Biochemist: The target is a putative glutamine amidotransferase of the COG2071 family, or possibly one domain of it, from an uncultured Caudovirales phage. The binder is a 92-residue minibinder.

Target sequence: MTTLAYSPWGNGSSIKPFDQLFDNAVDAKKYGFQNVDAFVLWGGTDIHPSYYNQSHNRFSQAGRDPSERDVWEWNAMKYCKANDIPIIGVCRGAQFMCAFTGGKLIQHATGHTNGSHSVTTSDGDKFSVTSCHHQMLDLVGTKHELLAWSTEPLSRAYYGETMQPLSHIEPVTFKEPEIVFFPDIKGIAIQGHPEWANENSKFVAACNTYITNYLFEEVWK

Starting binder: QLEEYQKEYLGFSKDERNELAQFIKIQMNPDVEYSDEELKEFVSELAEVFKIEFGDKEIGKRLAELFYKMYKLFKENPEAYEEFLEFAKENN

Predicted structure:
Amino acid sequence: MTTLAYSPWGNGSSIKPFDQLFDNAVDAKKYGFQNVDAFVLWGGTDIHPSYYNQSHNRFSQAGRDPSERDVWEWNAMKYCKANDIPIIGVCRGAQFMCAFTGGKLIQHATGHTNGSHSVTTSDGDKFSVTSCHHQMLDLVGTKHELLAWSTEPLSRAYYGETMQPLSHIEPVTFKEPEIVFFPDIKGIAIQGHPEWANENSKFVAACNTYITNYLFEEVWK
Amino acid sequence: QLEEYQKEYLGFSKDERNELAQFIKIQMNPDVEYSDEELKEFVSELAEVFKIEFGDKEIGKRLAELFYKMYKLFKENPEAYEEFLEFAKENN
Repeated sequence: MTTLAYSPWGNGSSIKPFDQLFDNAVDAKKYGFQNVDAFVLWGGTDIHPSYYNQSHNRFSQAGRDPSERDVWEWNAMKYCKANDIPIIGVCRGAQFMCAFTGGKLIQHATGHTNGSHSVTTSDGDKFSVTSCHHQMLDLVGTKHELLAWSTEPLSRAYYGETMQPLSHIEPVTFKEPEIVFFPDIKGIAIQGHPEWANENSKFVAACNTYITNYLFEEVWK
Repeated sequence: QLEEYQKEYLGFSKDERNELAQFIKIQMNPDVEYSDEELKEFVSELAEVFKIEFGDKEIGKRLAELFYKMYKLFKENPEAYEEFLEFAKENN
């Protein structure tokens, strides 16, 4: 019997499509993390930029101060890391994991709100992902393995704290992160929305395979 | 004026409309106020961002100018803002 603890924000009480991997689901805020095999963070409103040592870009949707959700989820990730509990992050959750590991965010980009787009995996496989976001992971300074990226970069520019394009990103060649493994927190970050995808899709299959292989079978060691 | 701005809004593509509507929602947050000088400078920056994002200088300029007009209208007319939110939801 395997149990996935979920954050109560962003997907209700559902753990779809990860119900293919876990027998039980528990609300981590209500019941804590006793006897759970992993923890999942879902999509939602932009995280406060102080978590990645930046100020707000004018396109940021984050409030003036960290939200209750921000504070609770950050502390939840601290607990999971301290107790060797694997973490799965979806959309906003993927971005929060990046910040938690010392990365930054691209605070604004475009092209990822049109429903779906193609990704390429590190093994050369390609499939469509469901997508709805305007921020992205900036992996500089993190220990990570990039597992999948947009087959073609979709944004013409990438913005950090200011309204000037980030000079360290070459837009025409940028590998927009889509699925990332963070070994220091035993975490899989998924920028798309597998919970909106067909349960039999290549996207869902890839997510569940990466979770199995990297978080439980530990093939990266 | 609202009807005129809404007609102009519909003349943009779905991506352009979504970007503008999202940005209006962010800027209507009560935590932030702009002086007229700050707003004009900000609108100029916004025109450049939209130009790059949509690959068209005229689109960028028109989107930023529509933002400016809508922002000023909505700050003075909360009912117009609420009407626009329903309009955008129905048409995006």

Where is the site?

Structural biologist: On target loops around Arg58 and Phe59, His108 to Asn114, Cys132 to His134, and Leu154 to Met163. The binder faces it with helices 2 and 3. All structures and binding effects here are computed, with none tested experimentally.

Biochemist: Each round mutates the best binder so far, the reference. Helix 3's Glu53 hydrogen-bonds to target Thr110 and the Arg156 backbone. Does E53K damage the interface?

Structural biologist: Yes, predicted binding suffers badly, and no reliable pose emerges. Lysine cannot accept hydrogen bonds as glutamate does, and probably brings positive charge too near target Arg156.

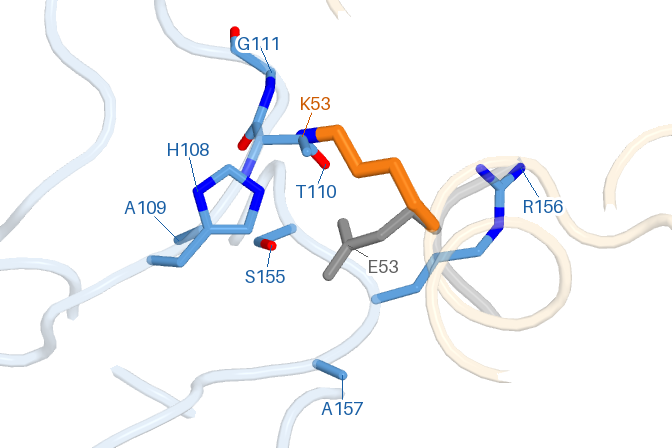
E53K laid onto the earlier design's pose near target Thr110 and Arg156, with the old side chain gray, the new one orange and target residues blue. Dashes in these pictures mark polar contacts in a single prediction; some don't hold up in repeat predictions, and the text doesn't count them.

Biochemist: Phe42, in helix 3, rests against target Arg58. Does F42L improve binding?

Structural biologist: Yes, greatly, in the prediction, and it becomes the reference. Leucine keeps that contact. The smaller side chain may fit more easily, though the contacts don't explain so large a gain.

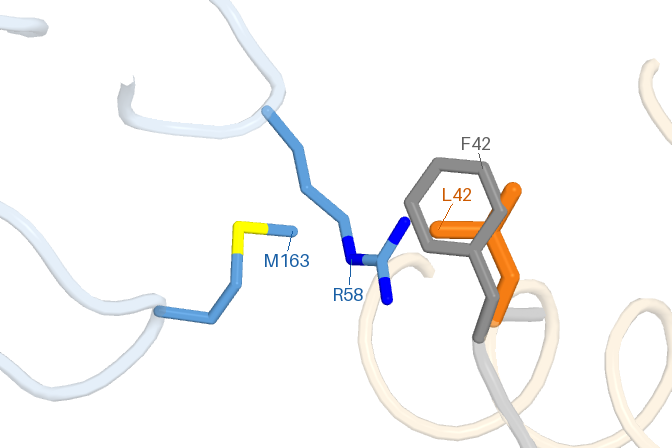
F42L with target Arg58 and Met163.

Biochemist: Helix 3's Val49 packs against target Phe59, Tyr159 and Met163. Does V49R lose or gain affinity?

Structural biologist: It loses a great deal of predicted affinity and has no dependable pose. This hydrophobic patch probably cannot accommodate a long, charged side chain.

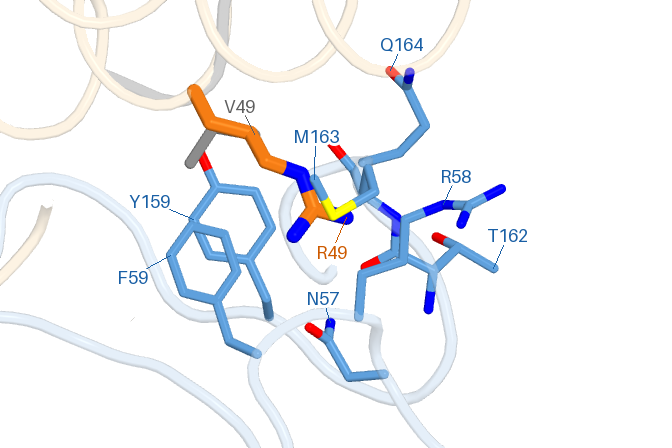
V49R laid onto the earlier design's pose, with target Phe59, Tyr159 and Met163.

Biochemist: The binder's loop residue Tyr34 hydrogen-bonds to target Arg58, and helix 3's Leu46 touches target Phe59. Briefly, Y34D+L46Y and binding?

Structural biologist: The pair severely impairs modelled binding, leaving the pose uncertain. Aspartate may fall short of the arginine, or tyrosine may crowd the phenylalanine; their effects can't be separated.

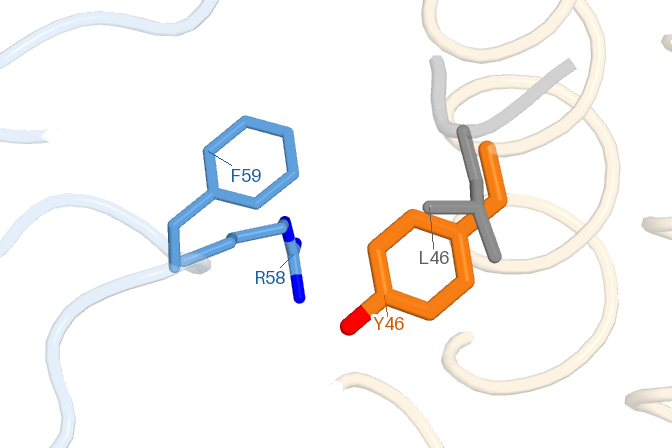
L46Y with target Arg58 and Phe59.

Biochemist: Phe23, in helix 2, lies against target Arg58 and Phe59. Does F23K harm the interface?

Structural biologist: Yes, binding likely suffers heavily. Lysine still touches Phe59 and hydrogen-bonds to target His108, but the binder shifts, losing its Tyr34 bond to Arg58 and Val49 contact with Met163. A new polar bond apparently cannot replace the ring's packing.

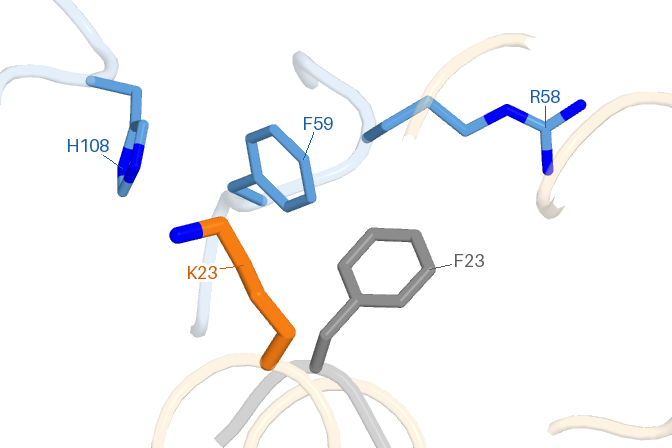
F23K with target Arg58, Phe59 and His108.

Biochemist: Helix 2's Glu19 hydrogen-bonds to target His108 and contacts Thr110. Does E19N help?

Structural biologist: No, it's predicted to be roughly neutral, so the reference stands. Asparagine only grazes both residues, suggesting those contacts contribute little in this pose.

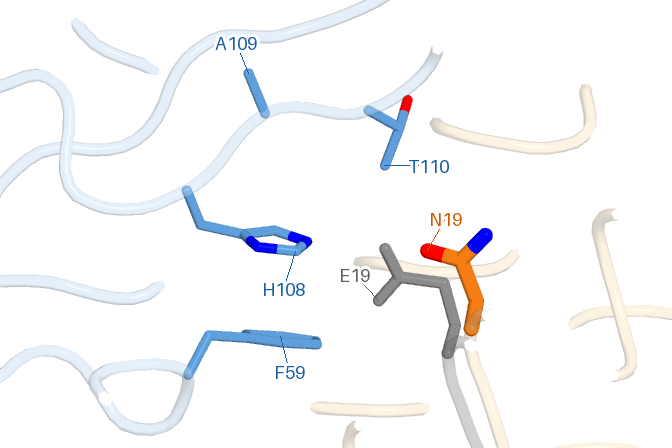
E19N with target His108 and Thr110.

Biochemist: Helix 2's Gln22 brushes target Gln61, while the binder's Lys61, in helix 4, has no lasting target contact. Does Q22M+K61E lose or gain affinity?

Structural biologist: It gains predicted affinity, and both mutations carry forward. Met22 packs against target Thr113, Cys132 and His133, while Glu61 makes no stable contact. The pose shifts: binder Asn18 engages Thr113 and Asn114, and Glu19 bonds to the Gly111 backbone, as helix 2 gives up some contacts with Arg58 and Phe59. Methionine's flexible, nonpolar chain is a plausible cause, but neither mutation is tested alone.

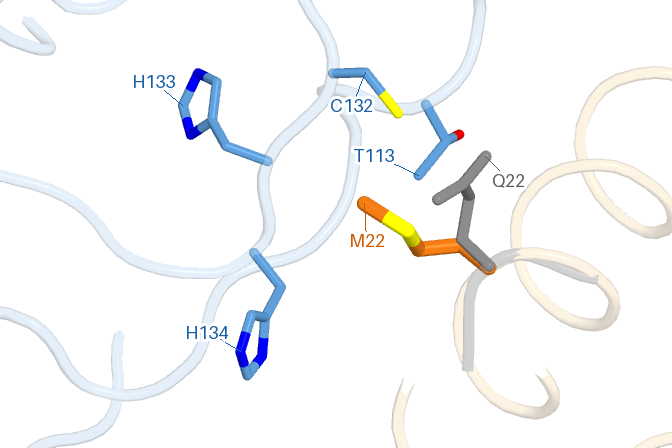
Q22M with target Thr113, Cys132 and His133, the old binder laid onto the new pose.

Biochemist: In helix 3, Glu45 forms a salt bridge with target Arg58 and touches Phe59 and Met163. Ile52 skims target Arg156, Ala157 and Tyr159. What about E45F+I52H?

Structural biologist: Computed binding falls sharply, with no trustworthy pose. Phenylalanine cannot keep the salt bridge, but histidine's polar ring could also be responsible.

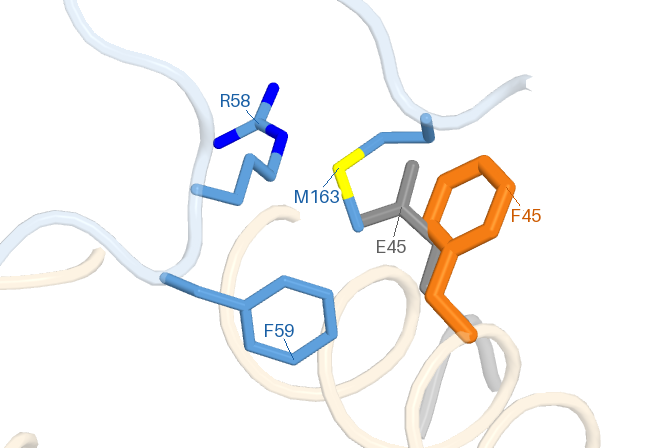
E45F with target Arg58, Phe59 and Met163.

Biochemist: Take Ile52 alone, with those same light contacts. Does I52K damage the interface?

Structural biologist: Yes, binding likely suffers greatly. Lysine packs against target Ala157, and binder Glu45 loses contact with Met163. Those changes seem small for such a drop; positive charge near target Arg156 may contribute.

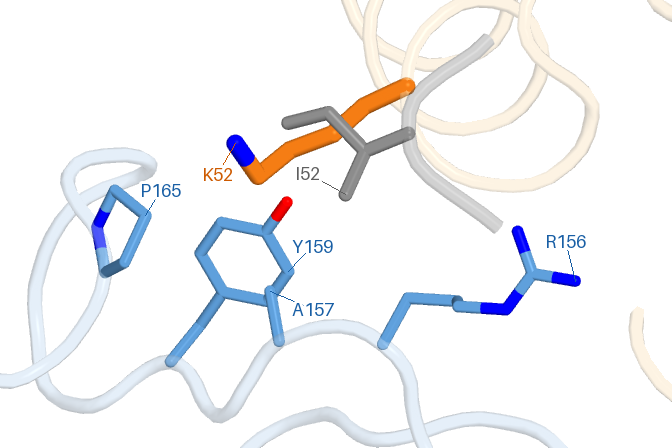
I52K with target Arg156, Ala157 and Tyr159.

Biochemist: Back to Leu46, against target Phe59. Does L46K improve binding?

Structural biologist: No, predicted binding is much worse, and the binder finds no convincing pose. Together with the earlier tyrosine variant, this suggests Phe59 prefers a modest-sized, nonpolar neighbour here.

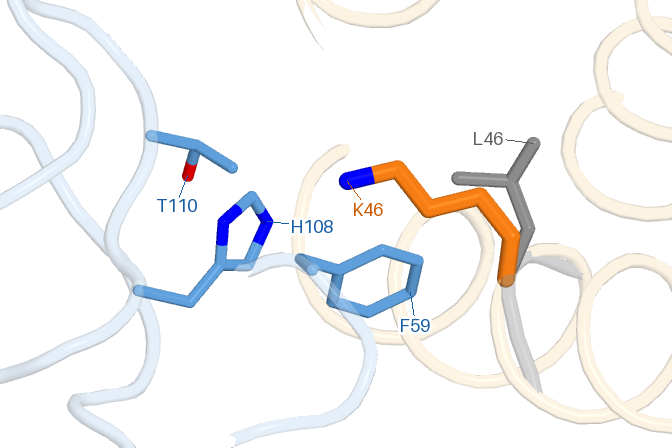
L46K with target Phe59, His108 and Thr110.

Biochemist: Binder Glu19 now packs against target Thr110 and Thr113, hydrogen-bonding to Thr113 and the Gly111 backbone. Does E19D lose or gain affinity?

Structural biologist: It loses predicted affinity. Aspartate has only glancing contacts, and the binder shifts toward target Arg58 and Phe59, taking its Asn18 and Met22 off Thr113. Reach probably matters now, although the similarly short asparagine was tolerated in the earlier pose.

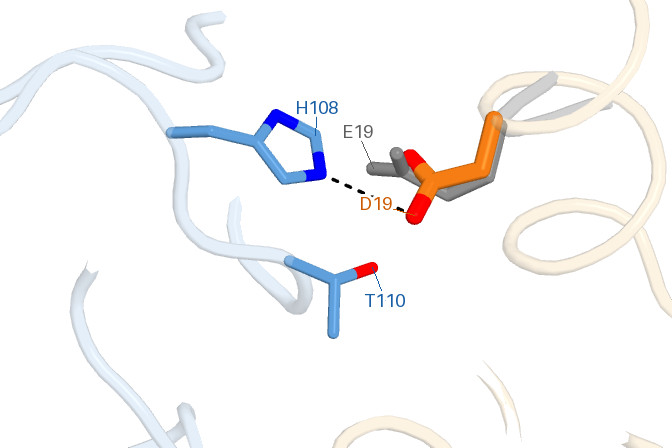
E19D with target His108 and Thr110, the old binder laid onto the new pose.

Biochemist: Binder Glu53 still bonds to target Thr110 and the Arg156 backbone. Briefly, E53Q and binding?

Structural biologist: It improves computed binding and becomes the reference. Glutamine keeps both bonds, packs against Arg156 and adds a bond to the target's Leu154 backbone, though binder Val32 leaves target Gln61. An amide both donates and accepts hydrogen bonds, which probably suits this loop better than either charged residue.

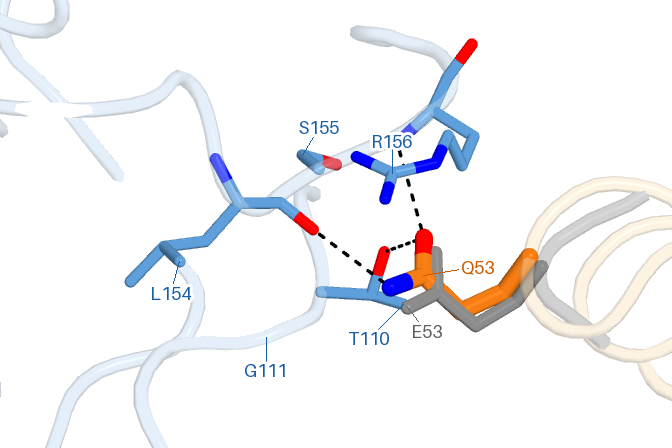
E53Q with target Thr110, Leu154 and Arg156.

Biochemist: Binder Glu19 retains its bonds to target Gly111 and Thr113. Does E19Q disrupt the interface?

Structural biologist: Yes, binding likely suffers severely. Glutamine bonds to target His108 instead, and the pose shifts, again pulling binder Asn18 and Met22 from Thr113. With aspartate also falling behind, this pose seems to need both glutamate's length and its carboxylate.

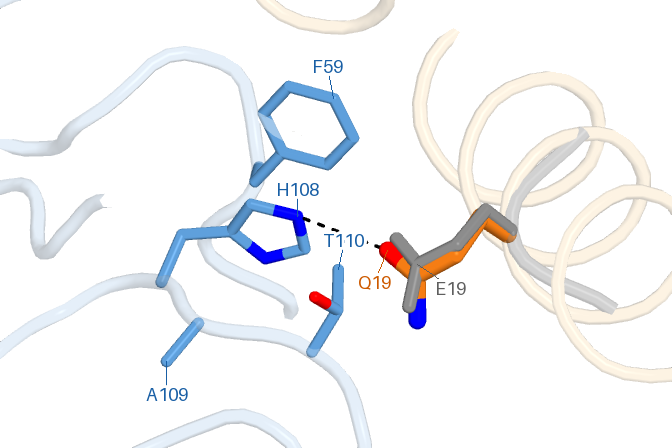
E19Q with target His108 and Thr110, the old binder laid onto the new pose.

Biochemist: Helix 3's Glu41 forms a salt bridge with target Arg58. Does E41G strengthen binding?

Structural biologist: No, it's about neutral in the prediction, so Glu41 stays. Glycine hardly contacts Arg58, but the backbone of binder Glu38 gains a hydrogen bond to it, perhaps compensating.

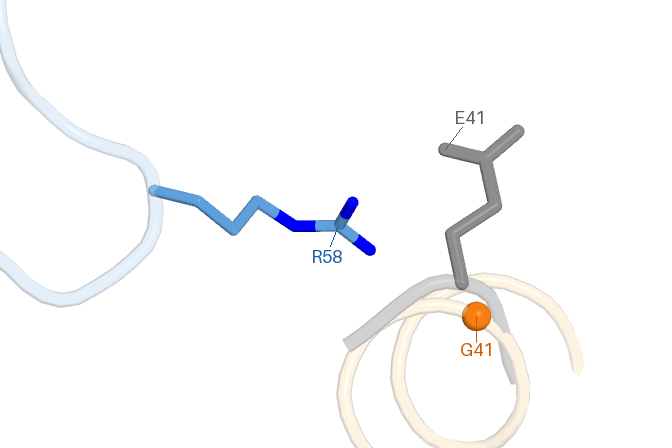
E41G with target Arg58.

Biochemist: Helix 2's Gln27 lightly touches target Phe59, and binder Gln53 bonds to target Thr110, Leu154 and Arg156. Does Q27K+Q53V lose or gain affinity?

Structural biologist: It loses substantially in predicted affinity. Lys27 bonds to the target's Arg58 backbone, but Val53 merely packs against Thr110, and binder Asn18, Glu19 and Met22 each lose a contact. Removing the amide's bonds is a likely cause, though lysine may share the blame.

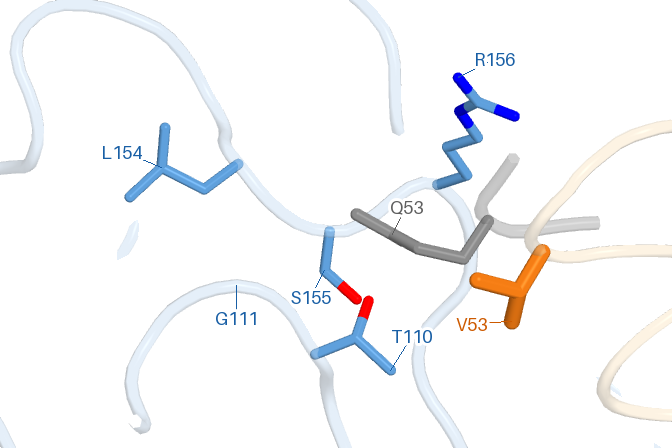
Q53V with target Thr110, Leu154 and Arg156.

Biochemist: Which design comes out best overall?

Structural biologist: The one carrying Q22M+F42L+E53Q+K61E. Its predicted binding is far better than the starting design's, with a confidently modelled interface.

Its sequence: QLEEYQKEYLGFSKDERNELAMFIKIQMNPDVEYSDEELKELVSELAEVFKIQFGDKEIGERLAELFYKMYKLFKENPEAYEEFLEFAKENN

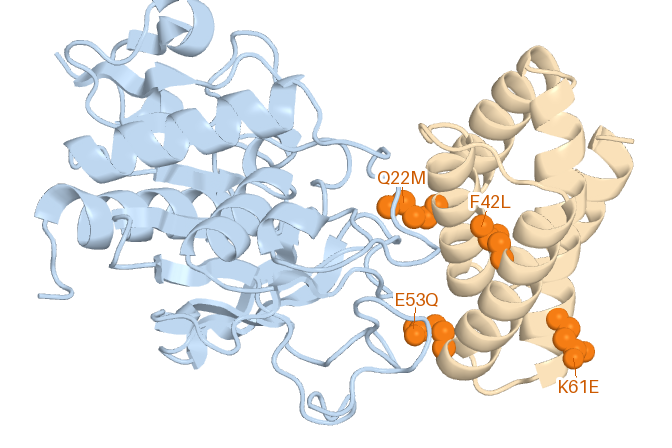
The final complex, with the target pale blue, the binder pale orange and side chains that differ from the start as orange spheres.

Biochemist: So what does this target want from a binder?

Structural biologist: The predictions favor hydrophobic packing around target Phe59, from binder Phe23, Leu42, Leu46 and Val49, with Ile52 beside target Arg156. Leucine beats phenylalanine at 42.

On helix 2, they favor Glu19 bonding to target Gly111 and Thr113, alongside Met22 against Thr113, Cys132 and His133, though methionine's benefit is only seen together with K61E. On helix 3, they favor Gln53 bonding to target Thr110 and the Leu154 and Arg156 backbones. Of the binder's salt bridges to Arg58, Glu41's looks dispensable, while Glu45's is never tested alone.

They argue against positive charge at binder positions 23, 46, 49, 52 and 53, and against shortening or neutralizing Glu19 once it engages target Thr113.